# Editing an antibody Fv against a Costars domain-containing protein

The target is a Costars domain-containing protein from Rhizoctonia solani.

Target sequence (residues carry no prefix): MVNTEKEVELLKKEIKRLGEKPPAGQPGIAVVKFGKLVLDERVNNTFEALNNTLRSAKRKGVLTFQGEMLLQGAHNNVDVVLLQDESNEQ

Starting Fv (heavy chain H: and light chain L:, each numbered sequentially): VH: QVQLVQSGAEVKKPGSSVKVSCKAFGGNYIIKSTSWVRQAPGQGLEWMGRIVHFFGLANYAQKFQGRVTLIADKSTNTAYMELSSLRSEDTAVYYCAGYLRRSGGPGKEIWGQGTMVTVSS VL: DIQMTQSPSSLSASVGDRVTITCRASQGIDIDLAWYQQKPEKAPKSLIYAASTLESGVPSRFSGSGSGTDFTLTISSLQPEDFATYYCQQYSKAPYTFGGGTKVEIK

Every structure and effect here comes from comparing computed models of the complex, and none is measured.

## Step 1: H:G104R

With H:G104R, the binder is predicted to bind the target far less tightly. H:Gly104, in CDR-H3, hydrogen-bonds through its backbone to Glu48 in a target loop. Arginine looks a natural partner for that glutamate, yet the model finds no reliable pose. The loop probably needs glycine's small size or backbone freedom to approach so closely.

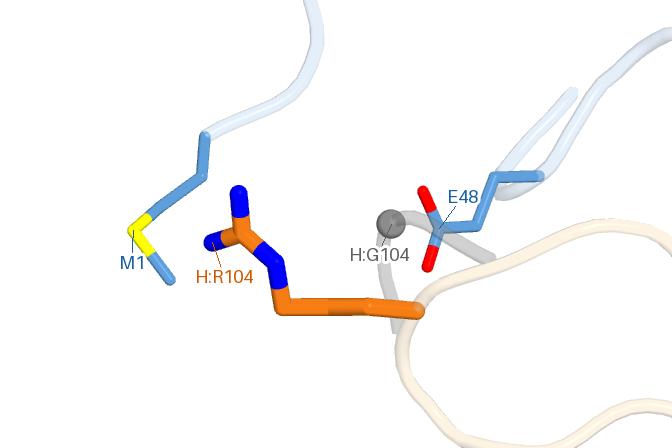
H:G104R near Met1 and Glu48, with the old side chain in gray, the new one in orange and target residues in blue. Each close-up shows one of several predicted models, with close polar atoms joined by dashes; the text goes by what most predictions agree on, which may be fewer bonds.

## Step 2: H:R102S

The H:R102S mutant is predicted to be affinity-neutral. Arginine and serine alike only graze Glu48 from this CDR-H3 position, so the positive charge seems to contribute little. The neighboring H:Ser103 loses its hydrogen bond to Glu48 at no evident cost. The parent sequence stays as it is.

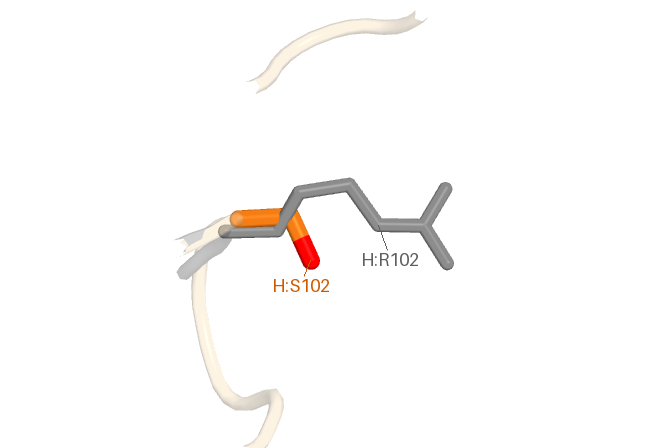
H:R102S, with no target residue close enough to be drawn.

## Step 3: H:N59F + L:Y91R

For H:N59F + L:Y91R, predicted binding deteriorates versus the parent sequence. H:Asn59 in CDR-H2 rests against Leu39, and L:Tyr91 in CDR-L3 against Glu41. Phenylalanine beside a leucine and arginine beside a glutamate both sound sensible, but the variant cannot be placed with confidence. Either edit could be responsible, and both are dropped.

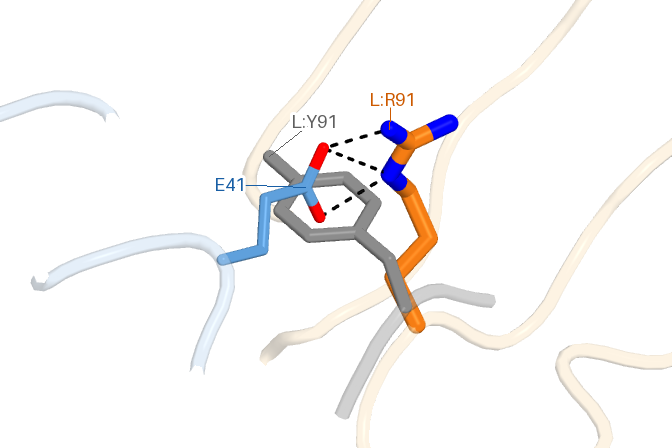
L:Y91R beside Glu41.

## Step 4: L:Y91N

With L:Y91N, the binder is expected to hold the target more tightly. Asparagine lies against Glu41 just as tyrosine does, so the contacts do not explain the gain. A small, neutral amide may simply fit beside the carboxylate more comfortably than a bulky ring. This variant becomes the parent sequence.

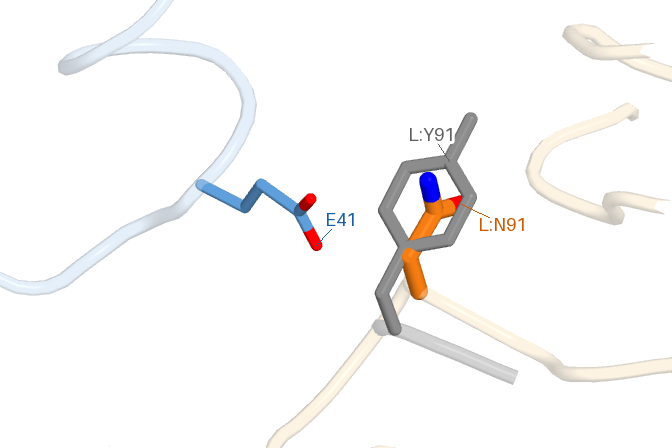
L:Y91N beside Glu41.

## Step 5: H:R50Y + L:S92T

The H:R50Y + L:S92T mutant comes out as affinity-enhancing in the prediction. H:Arg50 in CDR-H2 hydrogen-bonds to the backbone of Leu39 and leans on Glu41. Tyrosine keeps both interactions, adds a hydrogen bond to the backbone of Glu41 and lies against Asp40 as well. In CDR-L3, L:Ser92 only brushes Asp40, whereas L:Thr92 bonds through its backbone to Arg17.

The pose shifts too. In CDR-H1, H:Lys32 gives up its bond to the Glu48 backbone and uses its own backbone to bind Asn44, while H:Ser33 leaves Asn44 to bond with and press against Glu41. H:Val52 loses contact with Leu39. The heavy chain seems to settle more closely around Glu41, though the gain cannot be assigned to either edit alone. Both enter the parent sequence.

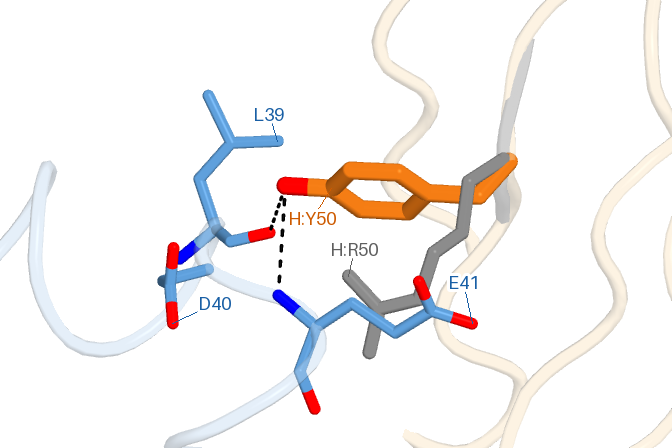
H:R50Y with Leu39, Asp40 and Glu41, the old binder superposed on the new pose.

## Step 6: H:S35T

After H:S35T, modelled binding holds steady versus the parent sequence. H:Ser35 in CDR-H1 hydrogen-bonds to Glu41, and threonine, which also carries a hydroxyl, does the same. There appears to be room for the extra methyl. A new hydrogen bond from L:Tyr96 to Asp40 brings no clear benefit, and serine stays.

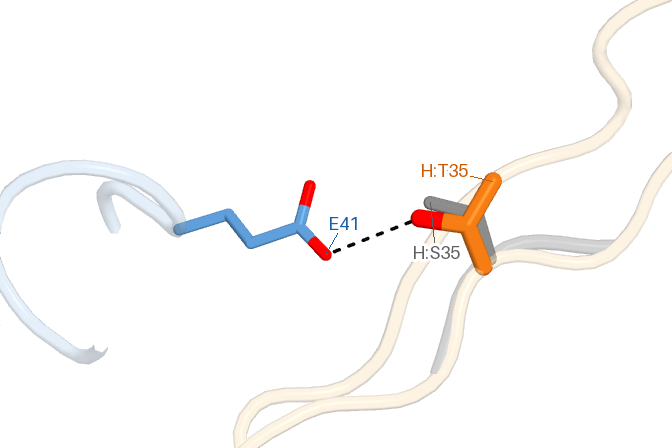
H:S35T beside Glu41.

## Step 7: H:Y50T

With H:Y50T, the predicted hold on the target is far weaker. H:Tyr50 lies along Asp40 and Glu41 and bonds to the backbone of Leu39 and Glu41, while the threonine variant has no dependable pose. Threonine offers a hydroxyl, but probably on too short a side chain to reach that backbone or fill the space left by the ring.

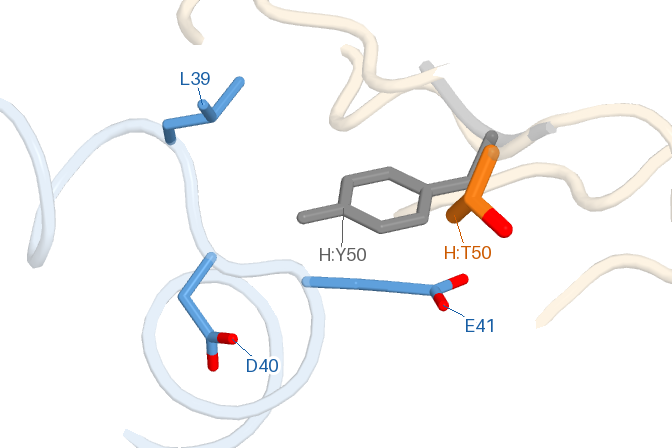
H:Y50T with Leu39, Asp40 and Glu41, the variant superposed on the earlier design's pose.

## Step 8: H:Y99W

The model classes H:Y99W as strongly affinity-reducing. H:Tyr99 in CDR-H3 sits against Asn45 on a target helix, and with tryptophan no convincing complex forms. Aromatic character alone is apparently insufficient: the indole may be too broad for the site, and it lacks tyrosine's hydroxyl.

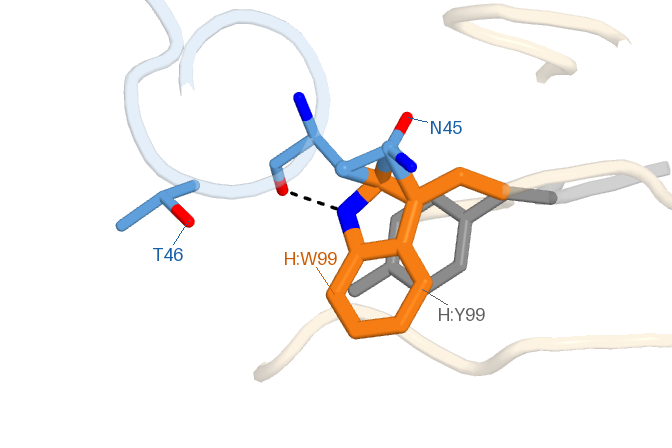
H:Y99W near Asn45 and Thr46.

## Step 9: H:Y99L

For H:Y99L, computed binding falls far below that of the parent sequence. Leucine replaces the flat ring against Asn45 with a shorter, branched, nonpolar group, and the pose again becomes uncertain. Since both a larger and a smaller residue fare badly, excess bulk cannot be the whole explanation. Tyrosine's particular shape or polar tip probably matters.

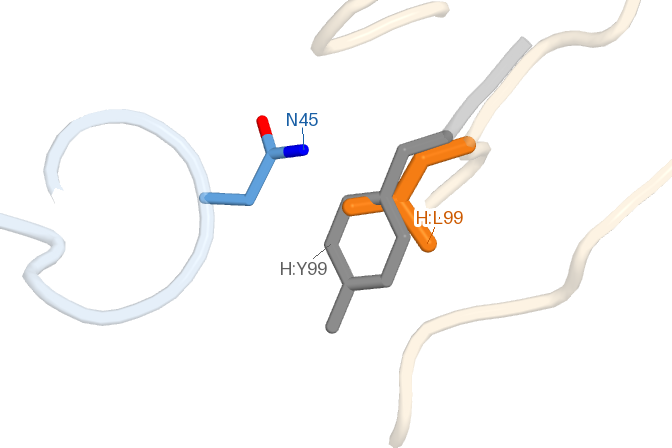
H:Y99L near Asn45, the variant superposed on the earlier design's pose.

## Step 10: H:S33Y + L:Y96N

With H:S33Y + L:Y96N, the binder is predicted to bind much less tightly. H:Ser33 is tucked against Glu41, hydrogen-bonding to it and to Asn45, while L:Tyr96 in CDR-L3 only skims Asp40, Glu41 and Arg42. The variant docks differently: H:Tyr33 meets Val2 and Glu48, and L:Asn96 bonds to Asn3 and the backbone of Met1.

These contacts with the target's N-terminus evidently do not make up for the old arrangement. A tyrosine crowding the serine's niche is a plausible cause, but the light-chain edit could contribute too. Neither is kept.

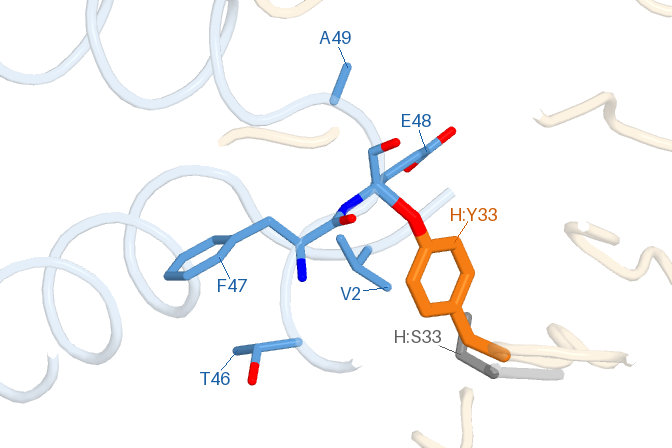
H:S33Y with Val2, Thr46, Phe47, Glu48 and Ala49, the old binder superposed on the new pose.

## Step 11: L:D32N

The L:D32N mutant is predicted to lose a great deal of affinity. L:Asp32 in CDR-L1 forms salt bridges with Lys13 and Arg42, both on target helices. Asparagine has nearly the same shape without the charge, and the model can no longer settle on a pose. That points to the negative charge itself as what this basic patch needs.

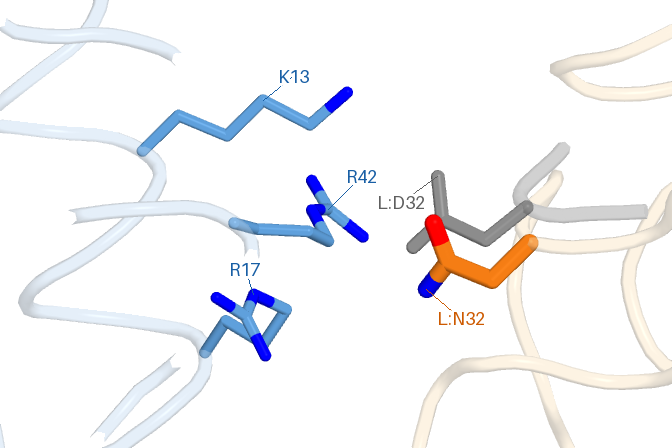
L:D32N with Lys13, Arg17 and Arg42, the variant superposed on the earlier design's pose.

## Step 12: L:N91D

After L:N91D, modelled binding deteriorates sharply versus the parent sequence. In the current pose, L:Asn91 hydrogen-bonds through its backbone to Arg42. Aspartate makes a salt bridge with that arginine instead, and the pose shifts. Arg42 already has a partner in L:Asp32, and the acidic Glu41 is its immediate neighbor, so another carboxylate may bring more repulsion than attraction. A new salt bridge does not guarantee a better interface.

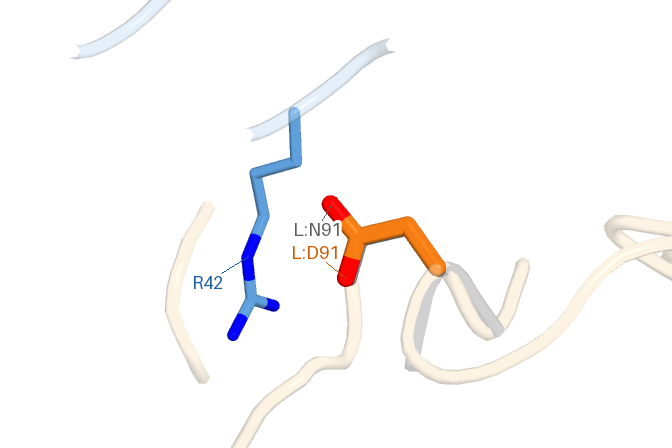
L:N91D beside Arg42.

## Step 13: H:V52G

With H:V52G, the binder is expected to bind far more weakly. H:Val52 in CDR-H2 nestles against Glu41 and Asn44, and the glycine variant yields no trustworthy pose. Removing the side chain probably leaves a gap against the helix, and may also loosen the loop that carries H:Phe55.

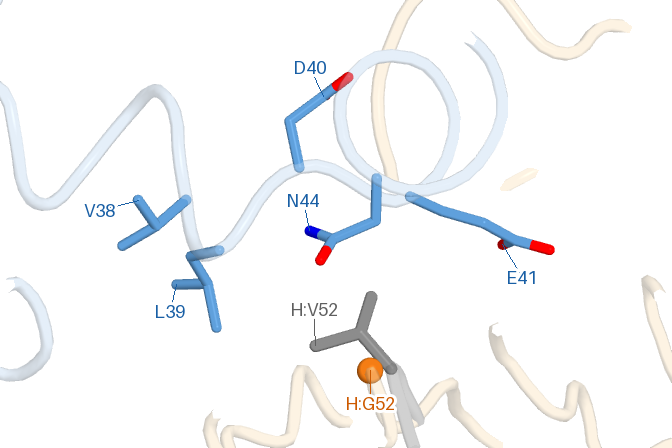
H:V52G with Val38, Leu39, Asp40, Glu41 and Asn44.

## Step 14: H:Y50F

The prediction marks H:Y50F as strongly affinity-reducing. Phenylalanine retains the ring that lies on Asp40 and Glu41 but cannot make the side-chain hydrogen bonds to the target backbone, and the model loses confidence in the complex. Together with threonine, this suggests that the position needs both reach and a hydrogen-bonding tip. The starting arginine, which also bonds to the Leu39 backbone, has both.

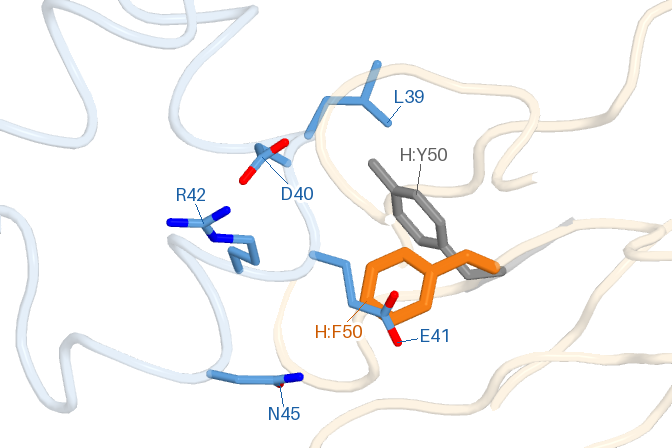
H:Y50F with Leu39, Asp40, Glu41, Arg42 and Asn45, the variant superposed on the earlier design's pose.

## Step 15: H:T34P

For H:T34P, predicted binding drops steeply from that of the parent sequence. H:Thr34 in CDR-H1 hardly meets Glu41, so lost contact does little to explain why the variant has no reliable pose. It does lie between H:Ser33 and H:Ser35, which both bond to Glu41. Proline removes a backbone NH and restricts the chain's geometry, which could displace those serines.

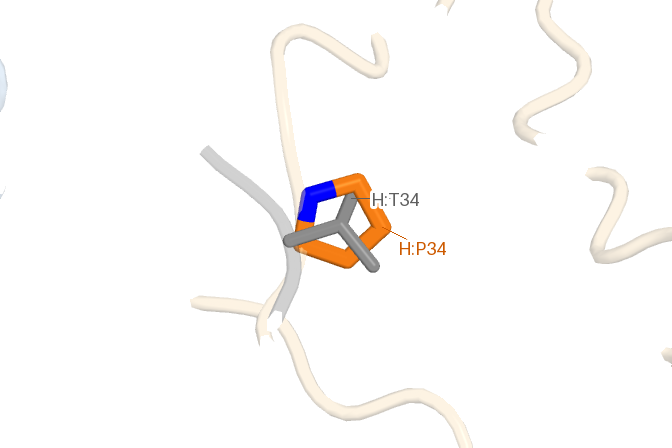
H:T34P, the variant superposed on the earlier design's pose, with no target residue close enough to be drawn.

## Step 16: H:Y99H

With H:Y99H, the computed grip on the target is much weaker. Histidine still rests against Asn45, so the contacts leave the loss unexplained. Like tryptophan and leucine, it cannot reproduce a six-membered ring ending in a hydroxyl. The preference for tyrosine looks specific, although these edits do not separate its shape from its polar tip.

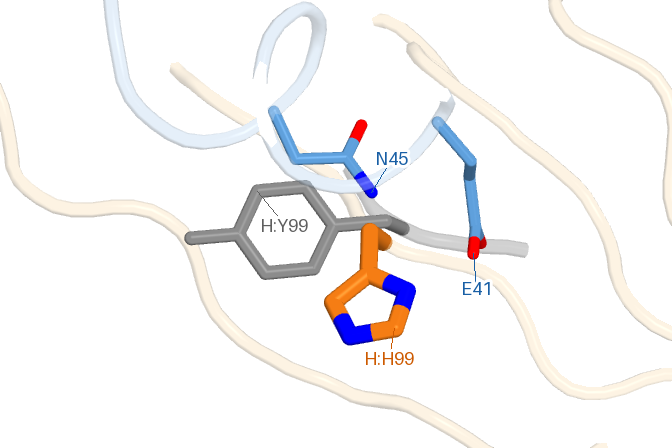
H:Y99H near Glu41 and Asn45.

## Step 17: H:L57N

The H:L57N mutant is predicted to be affinity-enhancing. H:Leu57 in CDR-H2 lies against Val38, Leu39 and Gln72. Asparagine gives up Val38 and Gln72, stays against Leu39 and adds a hydrogen bond to its backbone. Even beside hydrophobic side chains, the target's main chain offers a polar partner, and satisfying it seems to outweigh the lost packing. The edit joins the parent sequence.

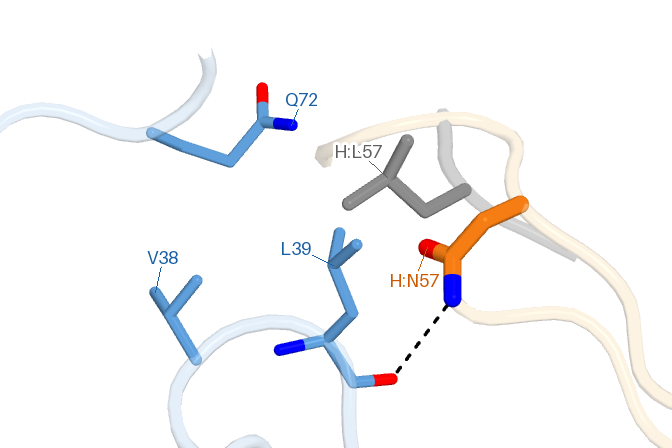
H:L57N with Val38, Leu39 and Gln72.

## Step 18: H:F55I + L:I31F

For H:F55I + L:I31F, modelled binding deteriorates greatly versus the parent sequence. H:Phe55 in CDR-H2 covers Val38, Leu39 and Gln72, and isoleucine touches the same residues. L:Ile31 in CDR-L1 just reaches Lys13, whereas phenylalanine there makes no consistent contact with the target. The pose shifts. Isoleucine may cover the patch less well, or the new ring may disturb the adjacent L:Asp32, but the paired edits leave this open. Neither is retained.

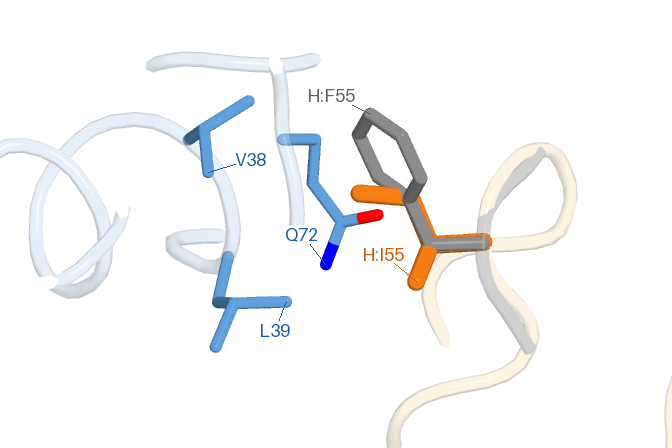
H:F55I with Val38, Leu39 and Gln72.

## The resulting design

The best design carries H:R50Y + H:L57N + L:Y91N + L:S92T. It is predicted to bind far better than the starting Fv, and its interface is modelled with confidence.

Final sequence: VH: QVQLVQSGAEVKKPGSSVKVSCKAFGGNYIIKSTSWVRQAPGQGLEWMGYIVHFFGNANYAQKFQGRVTLIADKSTNTAYMELSSLRSEDTAVYYCAGYLRRSGGPGKEIWGQGTMVTVSS VL: DIQMTQSPSSLSASVGDRVTITCRASQGIDIDLAWYQQKPEKAPKSLIYAASTLESGVPSRFSGSGSGTDFTLTISSLQPEDFATYYCQQNTKAPYTFGGGTKVEIK

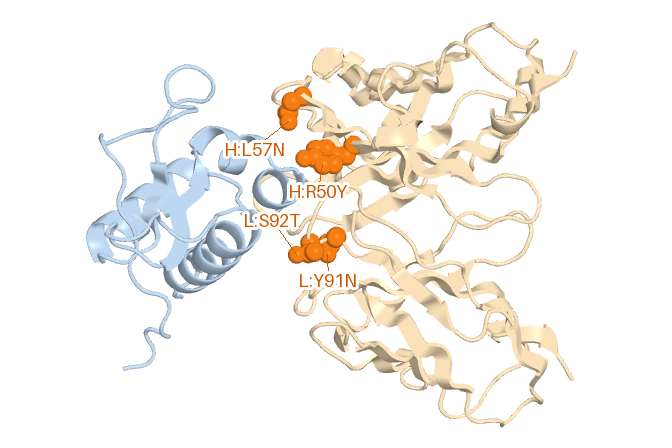
The whole final complex, with the target in pale blue, the binder in pale orange and the side chains that differ from the start as orange spheres.

## What this target wants from a binder

The predictions favor a close, largely polar fit along the target from Val38 to Glu48, centered on Glu41. That glutamate is best met by a small hydroxyl residue at H:Ser33, with H:Val52 and H:Tyr50 packed against it. Tyrosine at H:50 is preferred over both threonine and phenylalanine, although its bonds to the target backbone are not evident in the final model, so their role remains an inference. Serine and threonine do about equally well at H:35.

Toward Val38 and Leu39, the favored design combines hydrophobic cover from H:Phe55 with an amide at H:Asn57 that bonds to the main chain. Further along, the H:Lys32 backbone binds Asn44, H:Tyr99 lies on Asn45, H:Arg101 bonds to the Asn45 backbone, and the H:Gly104 backbone reaches Glu48. On the light chain, the models favor a negative charge at L:Asp32 for Arg42 and a small neutral amide at L:Asn91. The backbones of L:Asn91 and L:Thr92 engage Arg42 and Arg17, respectively.

The predictions argue against replacing H:Tyr99, stripping the side chain from H:Val52, putting proline at H:34 or neutralizing L:Asp32. They also disfavor adding charge merely because an opposite charge is near, as with arginine at H:104 or aspartate at L:91. What they favor is side chains sized to their sites, with neutral hydrogen-bonding groups where the target's backbone is within reach.